Client: What is the target, and where is the site?

Consultant: It is a PAS domain-containing protein from Denitrovibrio, possibly just one domain of it. The site is a largely nonpolar face of strands and neighboring loops.

Client: The target sequence is MDDVCGAMVQMDLDGRIISWNQSAENILGFKEEEVLGINGVQNIFVNNVGDEDMLDVAKTGEVYYSFESYVRNSNGEMQPVALVTSPISDEEGTVTGVTILISNILLI
The starting binder, a nanobody, is EVQLVESGGGLVQAGGSLRLFCAASGFTSDYLLTAWLRQAPGKRREWVALIQEDGKTKYADSVKDRFTISRDNAKNTVSLQMNSLKPEDTAIYFCARFDYIGRTLWGQGTQVTVSS

This is the structural model for those sequences.
Amino acid sequence: MDDVCGAMVQMDLDGRIISWNQSAENILGFKEEEVLGINGVQNIFVNNVGDEDMLDVAKTGEVYYSFESYVRNSNGEMQPVALVTSPISDEEGTVTGVTILISNILLI
Amino acid sequence: EVQLVESGGGLVQAGGSLRLFCAASGFTSDYLLTAWLRQAPGKRREWVALIQEDGKTKYADSVKDRFTISRDNAKNTVSLQMNSLKPEDTAIYFCARFDYIGRTLWGQGTQVTVSS
Repeated sequence: MDDVCGAMVQMDLDGRIISWNQSAENILGFKEEEVLGINGVQNIFVNNVGDEDMLDVAKTGEVYYSFESYVRNSNGEMQPVALVTSPISDEEGTVTGVTILISNILLI
Repeated sequence: EVQLVESGGGLVQAGGSLRLFCAASGFTSDYLLTAWLRQAPGKRREWVALIQEDGKTKYADSVKDRFTISRDNAKNTVSLQMNSLKPEDTAIYFCARFDYIGRTLWGQGTQVTVSS
């Protein structure tokens, strides 16, 4: 299943990690049980490009795109990635979290 | 399997214009966005412009107001109009597509060379 799917992570609006698929483990090195509930924005998805916050953008219902992001991997290294962050909404249309697609598209 | 094919590259004088095209062979369905990226000799690959499925566009600061990304829905092509070209725009330009399951599909690239 994960061989067909790219790296996909879900977080709530406080930035806590709700899900972490096999491809995310393969790319970033963390097992799901190591990161569930941890604040992903503070520990993994460190955005150092511009002033935009992926969670703030998601709260407006918009998709956040970053092709010059760095994330912290399990070795403590800042790894270049592309991120696409989409809001997760409940049945009433209220944003409750985000889905983050992570690509190593920037590898040389 | 679906492959992306870039075209329109070439040699152009500084200040000139060039239009790149990205077409998919085979299926052209189901993507989250299409992007143009470029890689100059000795530098890492950088994104240039993107267009979302809903038509919204974004540009890197280095090309803003000079480049325009657009999509022709009938032909399932994405193009990049590059105006006011500078020597630092010299690079291999790639189109890439993110699909809804996070896969990235790449083209082979097309060379753009801007002479001073």

Consultant: I number each chain sequentially, and every substitution is the binder's. All structures and binding effects here are computed, not measured in a laboratory.

Client: With Leu33 to Phe, Tyr100 to Ser and Ile101 to Leu, is predicted binding less or more avid?

Consultant: Far more avid, making this the working design. Position 33 keeps target Phe67 and trades Tyr65 for Val84 and Ile105, so the ring plausibly fills a nonpolar patch. Position 100 only grazes the target either way, while 101 loses target Cys5 but keeps its backbone hydrogen bond with Gly6. No single substitution can take the credit.

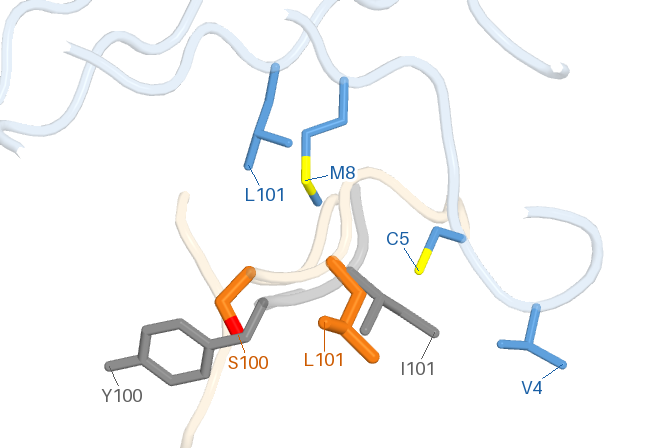
Binder Ile101 to Leu and Tyr100 to Ser, with old side chains gray, new ones orange, and target Val4, Cys5, Met8 and Leu101 blue. Throughout, dashed lines are the polar contacts of just the one model drawn; the discussion ignores those that don't recur across predictions.

Client: True or false: Gln52 to Val with Arg103 to Phe changes binding very little.

Consultant: False; predicted binding deteriorates, so neither stays. Phe103 adds target Gly6 to Cys5, but the shorter Val52 touches only Tyr65, losing Phe67. Binder Leu32 also loses its backbone hydrogen bond to target Tyr65.

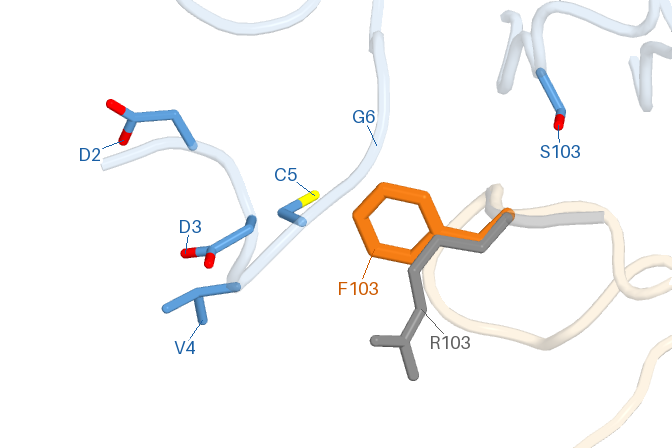
Binder Arg103 to Phe near target Val4, Cys5 and Gly6, with the old binder laid onto the new pose.

Client: Phe33 to Tyr: keep or toss?

Consultant: Toss; modelled binding worsens. The ring keeps target Phe67 but loses Val84 and Ile105, and binder Leu32's hydrogen bond goes too. The added hydroxyl probably fits poorly in this nonpolar patch.

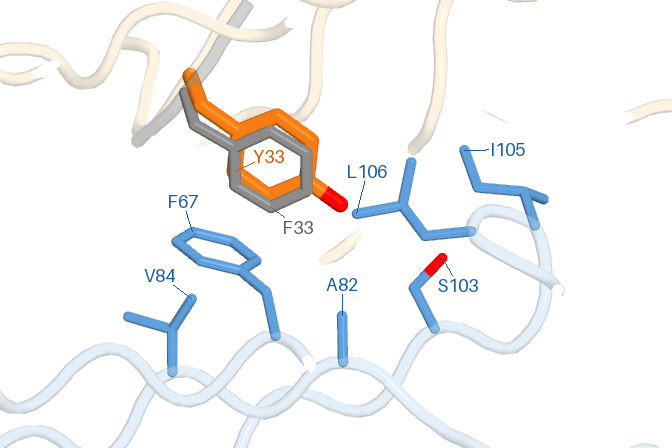
Binder Phe33 to Tyr amid target Phe67, Val84 and Ile105.

Client: Does Leu32 to Val with Ala96 to Lys undermine the working design?

Consultant: Yes, severely in the prediction, which finds no reliable binding arrangement. Leu32 lay against target Val84, and Ala96 against Ile105. Valine may fall short, or lysine may force bulk and charge against a hydrophobic neighbor.

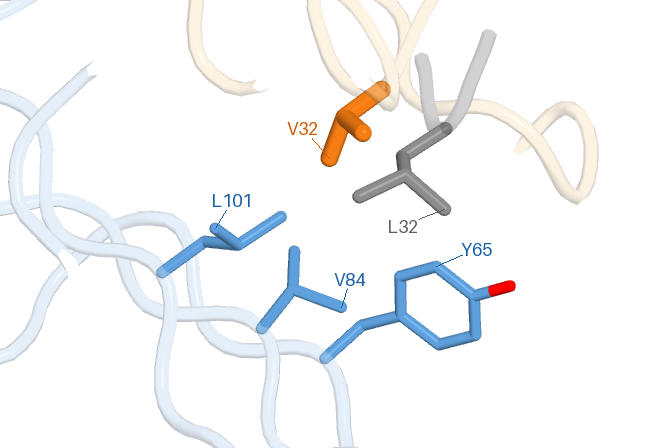
Binder Leu32 to Val beside target Tyr65, Val84 and Leu101.

Client: Does the Thr104 to Val design bind less or more avidly?

Consultant: Less avidly, by prediction, so threonine stays. Swapping its hydroxyl for a methyl preserves contact with target Ile105, though binder Ala96 loses its own contact there. That only partly explains the decline.

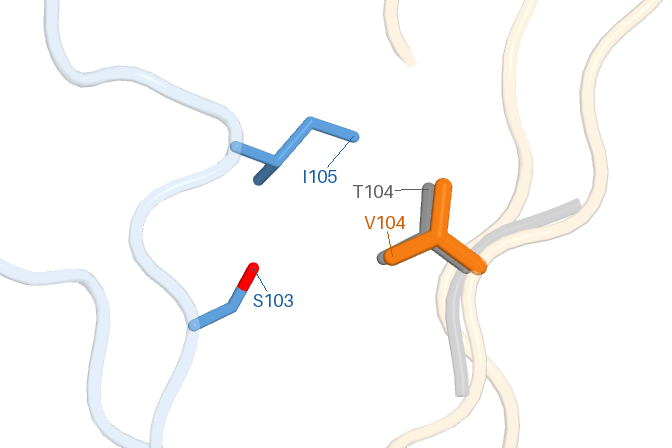
Binder Thr104 to Val beside target Ser103 and Ile105.

Client: True or false: Gln52 to Arg, Arg97 to Ala and Arg103 to Leu together make little difference.

Consultant: False; computed binding improves, and all three enter the working design. Arg52, like glutamine, rests on target Tyr65 and Phe67, where its flat, charged tip may suit the rings. Leu103 adds target Gly6 to Cys5, and position 97 has no lasting contact before or after. Their separate contributions are unknown.

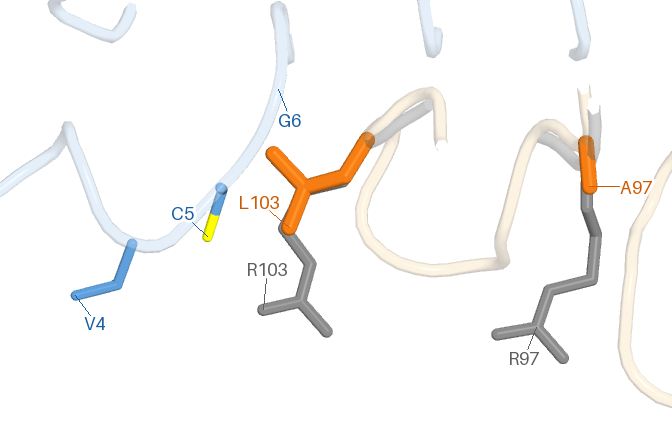
Binder Arg103 to Leu and Arg97 to Ala, with target Val4, Cys5 and Gly6.

Client: Phe33 to Leu, Glu53 to Lys and Leu101 to Thr: keep or toss?

Consultant: Toss; predicted binding worsens sharply. Leu33 holds target Phe67 but loses Val84 and Ile105, again suggesting that patch needs phenylalanine. Position 53 still only brushes target Tyr65, and Thr101 retains the backbone bond with Gly6. Binder Leu32's hydrogen bond disappears.

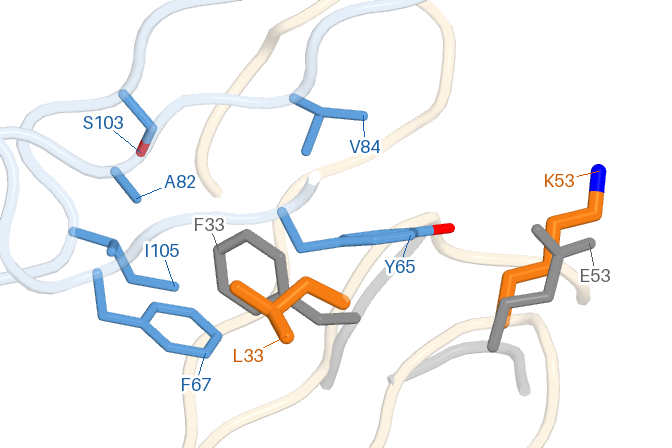
Binder Phe33 to Leu and Glu53 to Lys, with target Tyr65, Phe67, Val84 and Ile105.

Client: Do Arg52 to Lys, Leu101 to Val and Leu103 to Met undermine the working design?

Consultant: Yes, modelled binding falls a long way. All three keep their target partners: Tyr65 and Phe67 for 52, Gly6 for 101, Cys5 and Gly6 for 103. Binder Leu32's hydrogen bond is lost, but the contacts don't reveal which substitution is responsible.

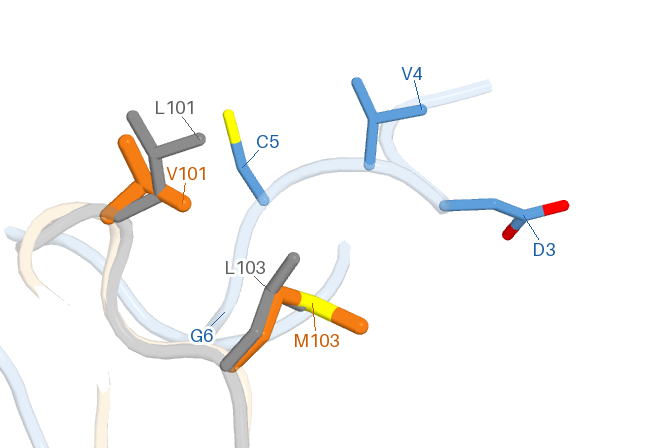
Binder Leu101 to Val and Leu103 to Met near target Val4, Cys5 and Gly6.

Client: Is binding less or more avid with Thr104 to Gln?

Consultant: About equally avid in the prediction, so threonine remains. It only skims target Ser103 here, whereas the longer glutamine hydrogen bonds to Ser103, Asn104 and the Ile105 backbone. Those bonds may merely repay the cost of shedding water.

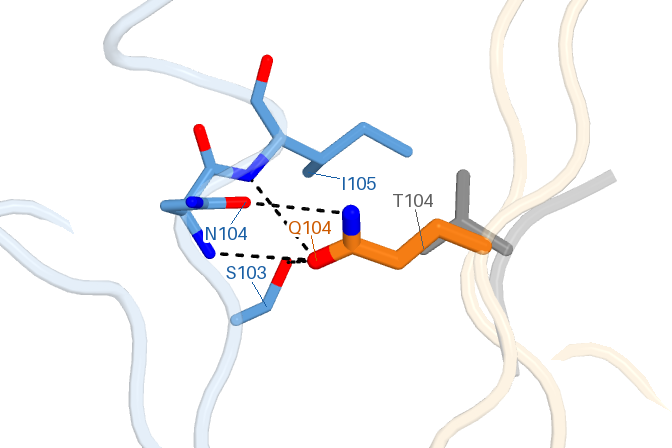
Binder Thr104 to Gln beside target Ser103, Asn104 and Ile105.

Client: True or false: Phe98 to Leu with Leu101 to Ile hardly changes binding.

Consultant: False; binding is predicted to improve, and both join the working design. Phe98 touched target Val84, Leu101, Ile102 and Ser103; the smaller leucine keeps only Ser103. The restored Ile101 regains target Cys5, and binder Phe33 reaches target Leu106. Fit may matter more than bulk, though neither substitution is isolated.

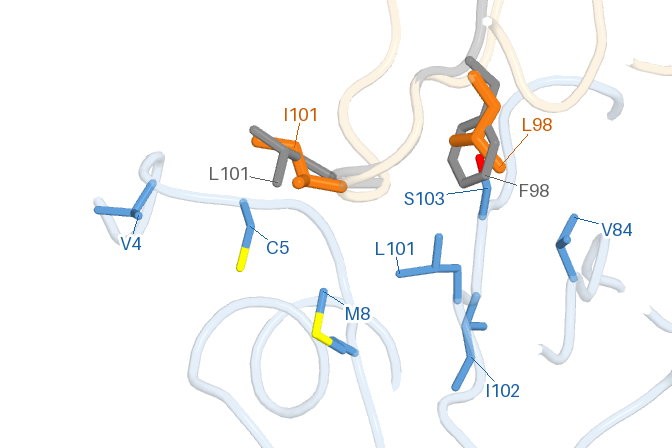
Binder Leu101 to Ile and Phe98 to Leu, with target Cys5, Val84, Leu101 and Ser103.

Client: Leu32 to Glu, Phe33 to Tyr and Ala97 to Met: keep or toss?

Consultant: Toss; computed binding is far worse, with no dependable docking. Leu32 and Phe33 both covered target Val84, where a charge and a hydroxyl are probably unwelcome. Ala97 had only a glancing contact with target Ile105, and methionine's role is unclear.

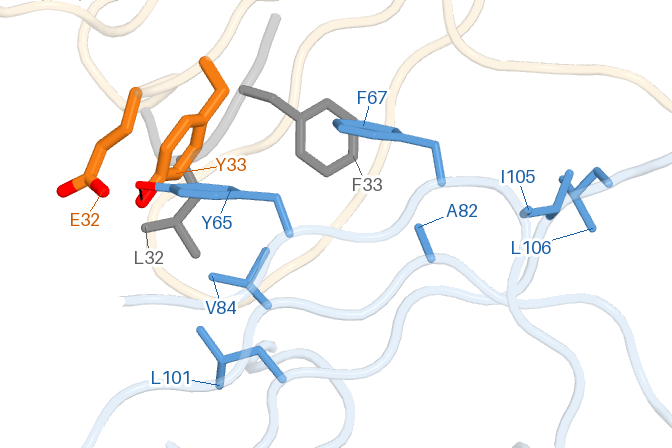
Binder Phe33 to Tyr and Leu32 to Glu, with target Tyr65, Phe67, Val84 and Ile105.

Client: Do Leu98 to His, Leu103 to Arg and Thr104 to Arg undermine the working design?

Consultant: Yes, heavily; no convincing complex is predicted. The old residues touched target Ser103, Cys5 and Ile105, respectively. Earlier designs accommodate Arg103, so I suspect polar His98, bulky Arg104 or the combination.

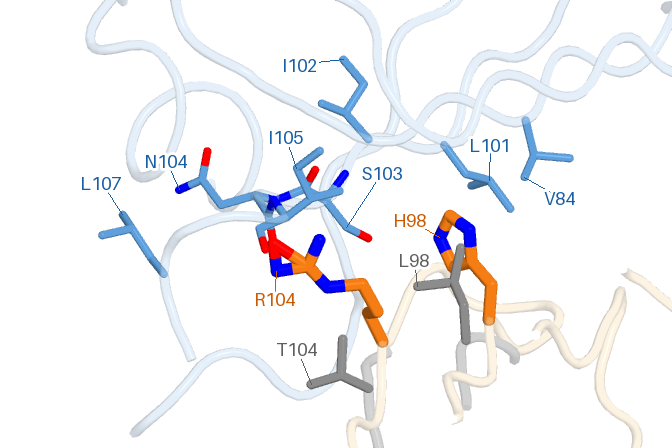
Binder Thr104 to Arg and Leu98 to His, with target Val84, Ser103 and Ile105.

Client: Does Arg52 to Trp bind less or more avidly?

Consultant: Much less avidly, as modelled. Tryptophan keeps target Tyr65 and Phe67 and adds Ser66, but binder Phe33 loses target Val84 and Leu106, and binder Leu32 loses its hydrogen bond. The rigid double ring may displace these neighbors.

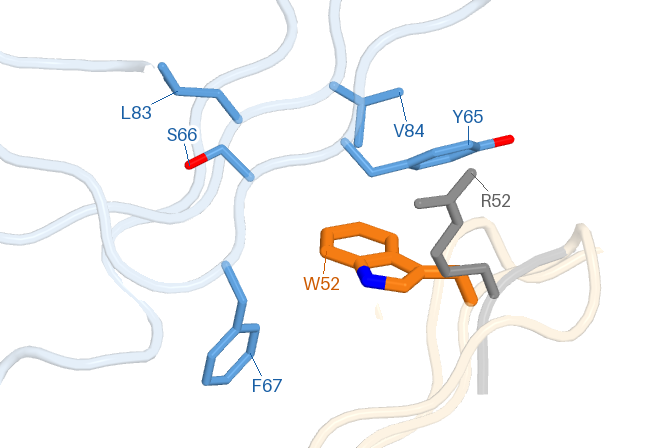
Binder Arg52 to Trp beside target Tyr65, Ser66 and Phe67.

Client: True or false: Leu32 to Met changes binding very little.

Consultant: False; predicted binding improves, and Met32 enters the working design. It keeps both the backbone bond to target Tyr65 and the contact with Val84. The partners don't explain the gain, though a flexible, unbranched side chain may settle more snugly.

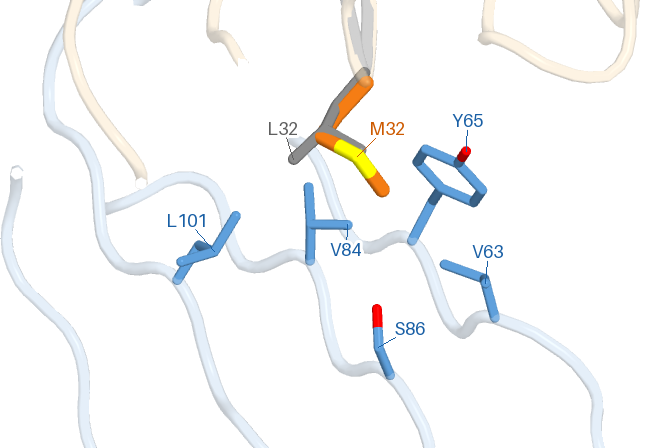
Binder Leu32 to Met amid target Val63, Tyr65, Val84 and Ser86.

Client: Arg52 to Lys by itself: keep or toss?

Consultant: Toss; expected binding worsens greatly. Lysine touches the same target Tyr65 and Phe67, so positive charge seems insufficient. Arginine's flat guanidinium group may lie against those rings better than lysine's compact tip.

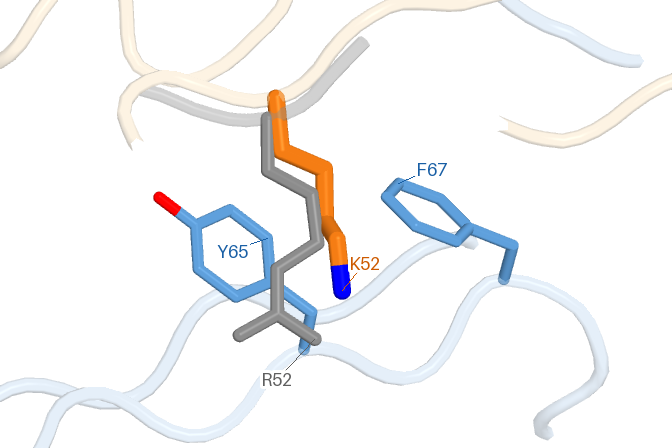
Binder Arg52 to Lys beside target Tyr65 and Phe67.

Client: Does Leu98 to Val with Leu103 to Thr undermine the working design?

Consultant: Yes, predicted binding weakens, so both leucines stay. Position 98 trades target Leu101 and Ser103 for Ile105, while 103 trades Cys5 for a hydrogen bond to the Val4 backbone. The shorter side chains may sacrifice useful packing.

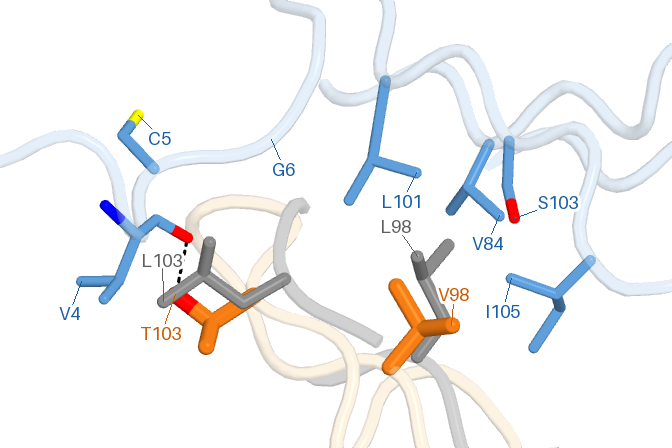
Binder Leu98 to Val and Leu103 to Thr, with target Val4, Cys5, Leu101, Ser103 and Ile105.

Client: Which design is best overall?

Consultant: The one that introduces Met32, predicted to bind far better than the start, with a confidently modelled interface. It also carries Phe33, Arg52, Ala97, Leu98, Ser100 and Leu103.
Its sequence is EVQLVESGGGLVQAGGSLRLFCAASGFTSDYMFTAWLRQAPGKRREWVALIREDGKTKYADSVKDRFTISRDNAKNTVSLQMNSLKPEDTAIYFCAALDSIGLTLWGQGTQVTVSS

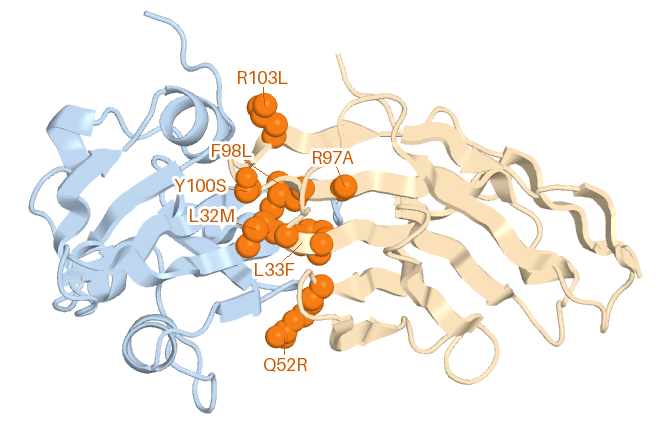
The final complex, with the target pale blue, the binder pale orange, and side chains that differ from the start as orange spheres.

Client: What does this target want from a binder?

Consultant: The predictions favor a closely fitted, mostly nonpolar center. That means methionine at binder 32 against target Val84, with its backbone bonded to Tyr65; phenylalanine at 33 across target Phe67, Val84, Ile105 and Leu106; and arginine at 52 on target Tyr65 and Phe67.

With less certainty, because these changed in groups, they favor binder Leu98 against target Leu101 and Ser103, and binder Ile101 and Leu103 against target Cys5, preserving the backbone bond from 101 to Gly6. Binder 104 accepts threonine or glutamine.

They disfavor tyrosine at binder 33, lysine or tryptophan at 52, valine at 104, and probably charge at 32 or 96. Extra contacts alone bring no assured predicted gain, especially when the packing around binder 32 and 33 is disturbed.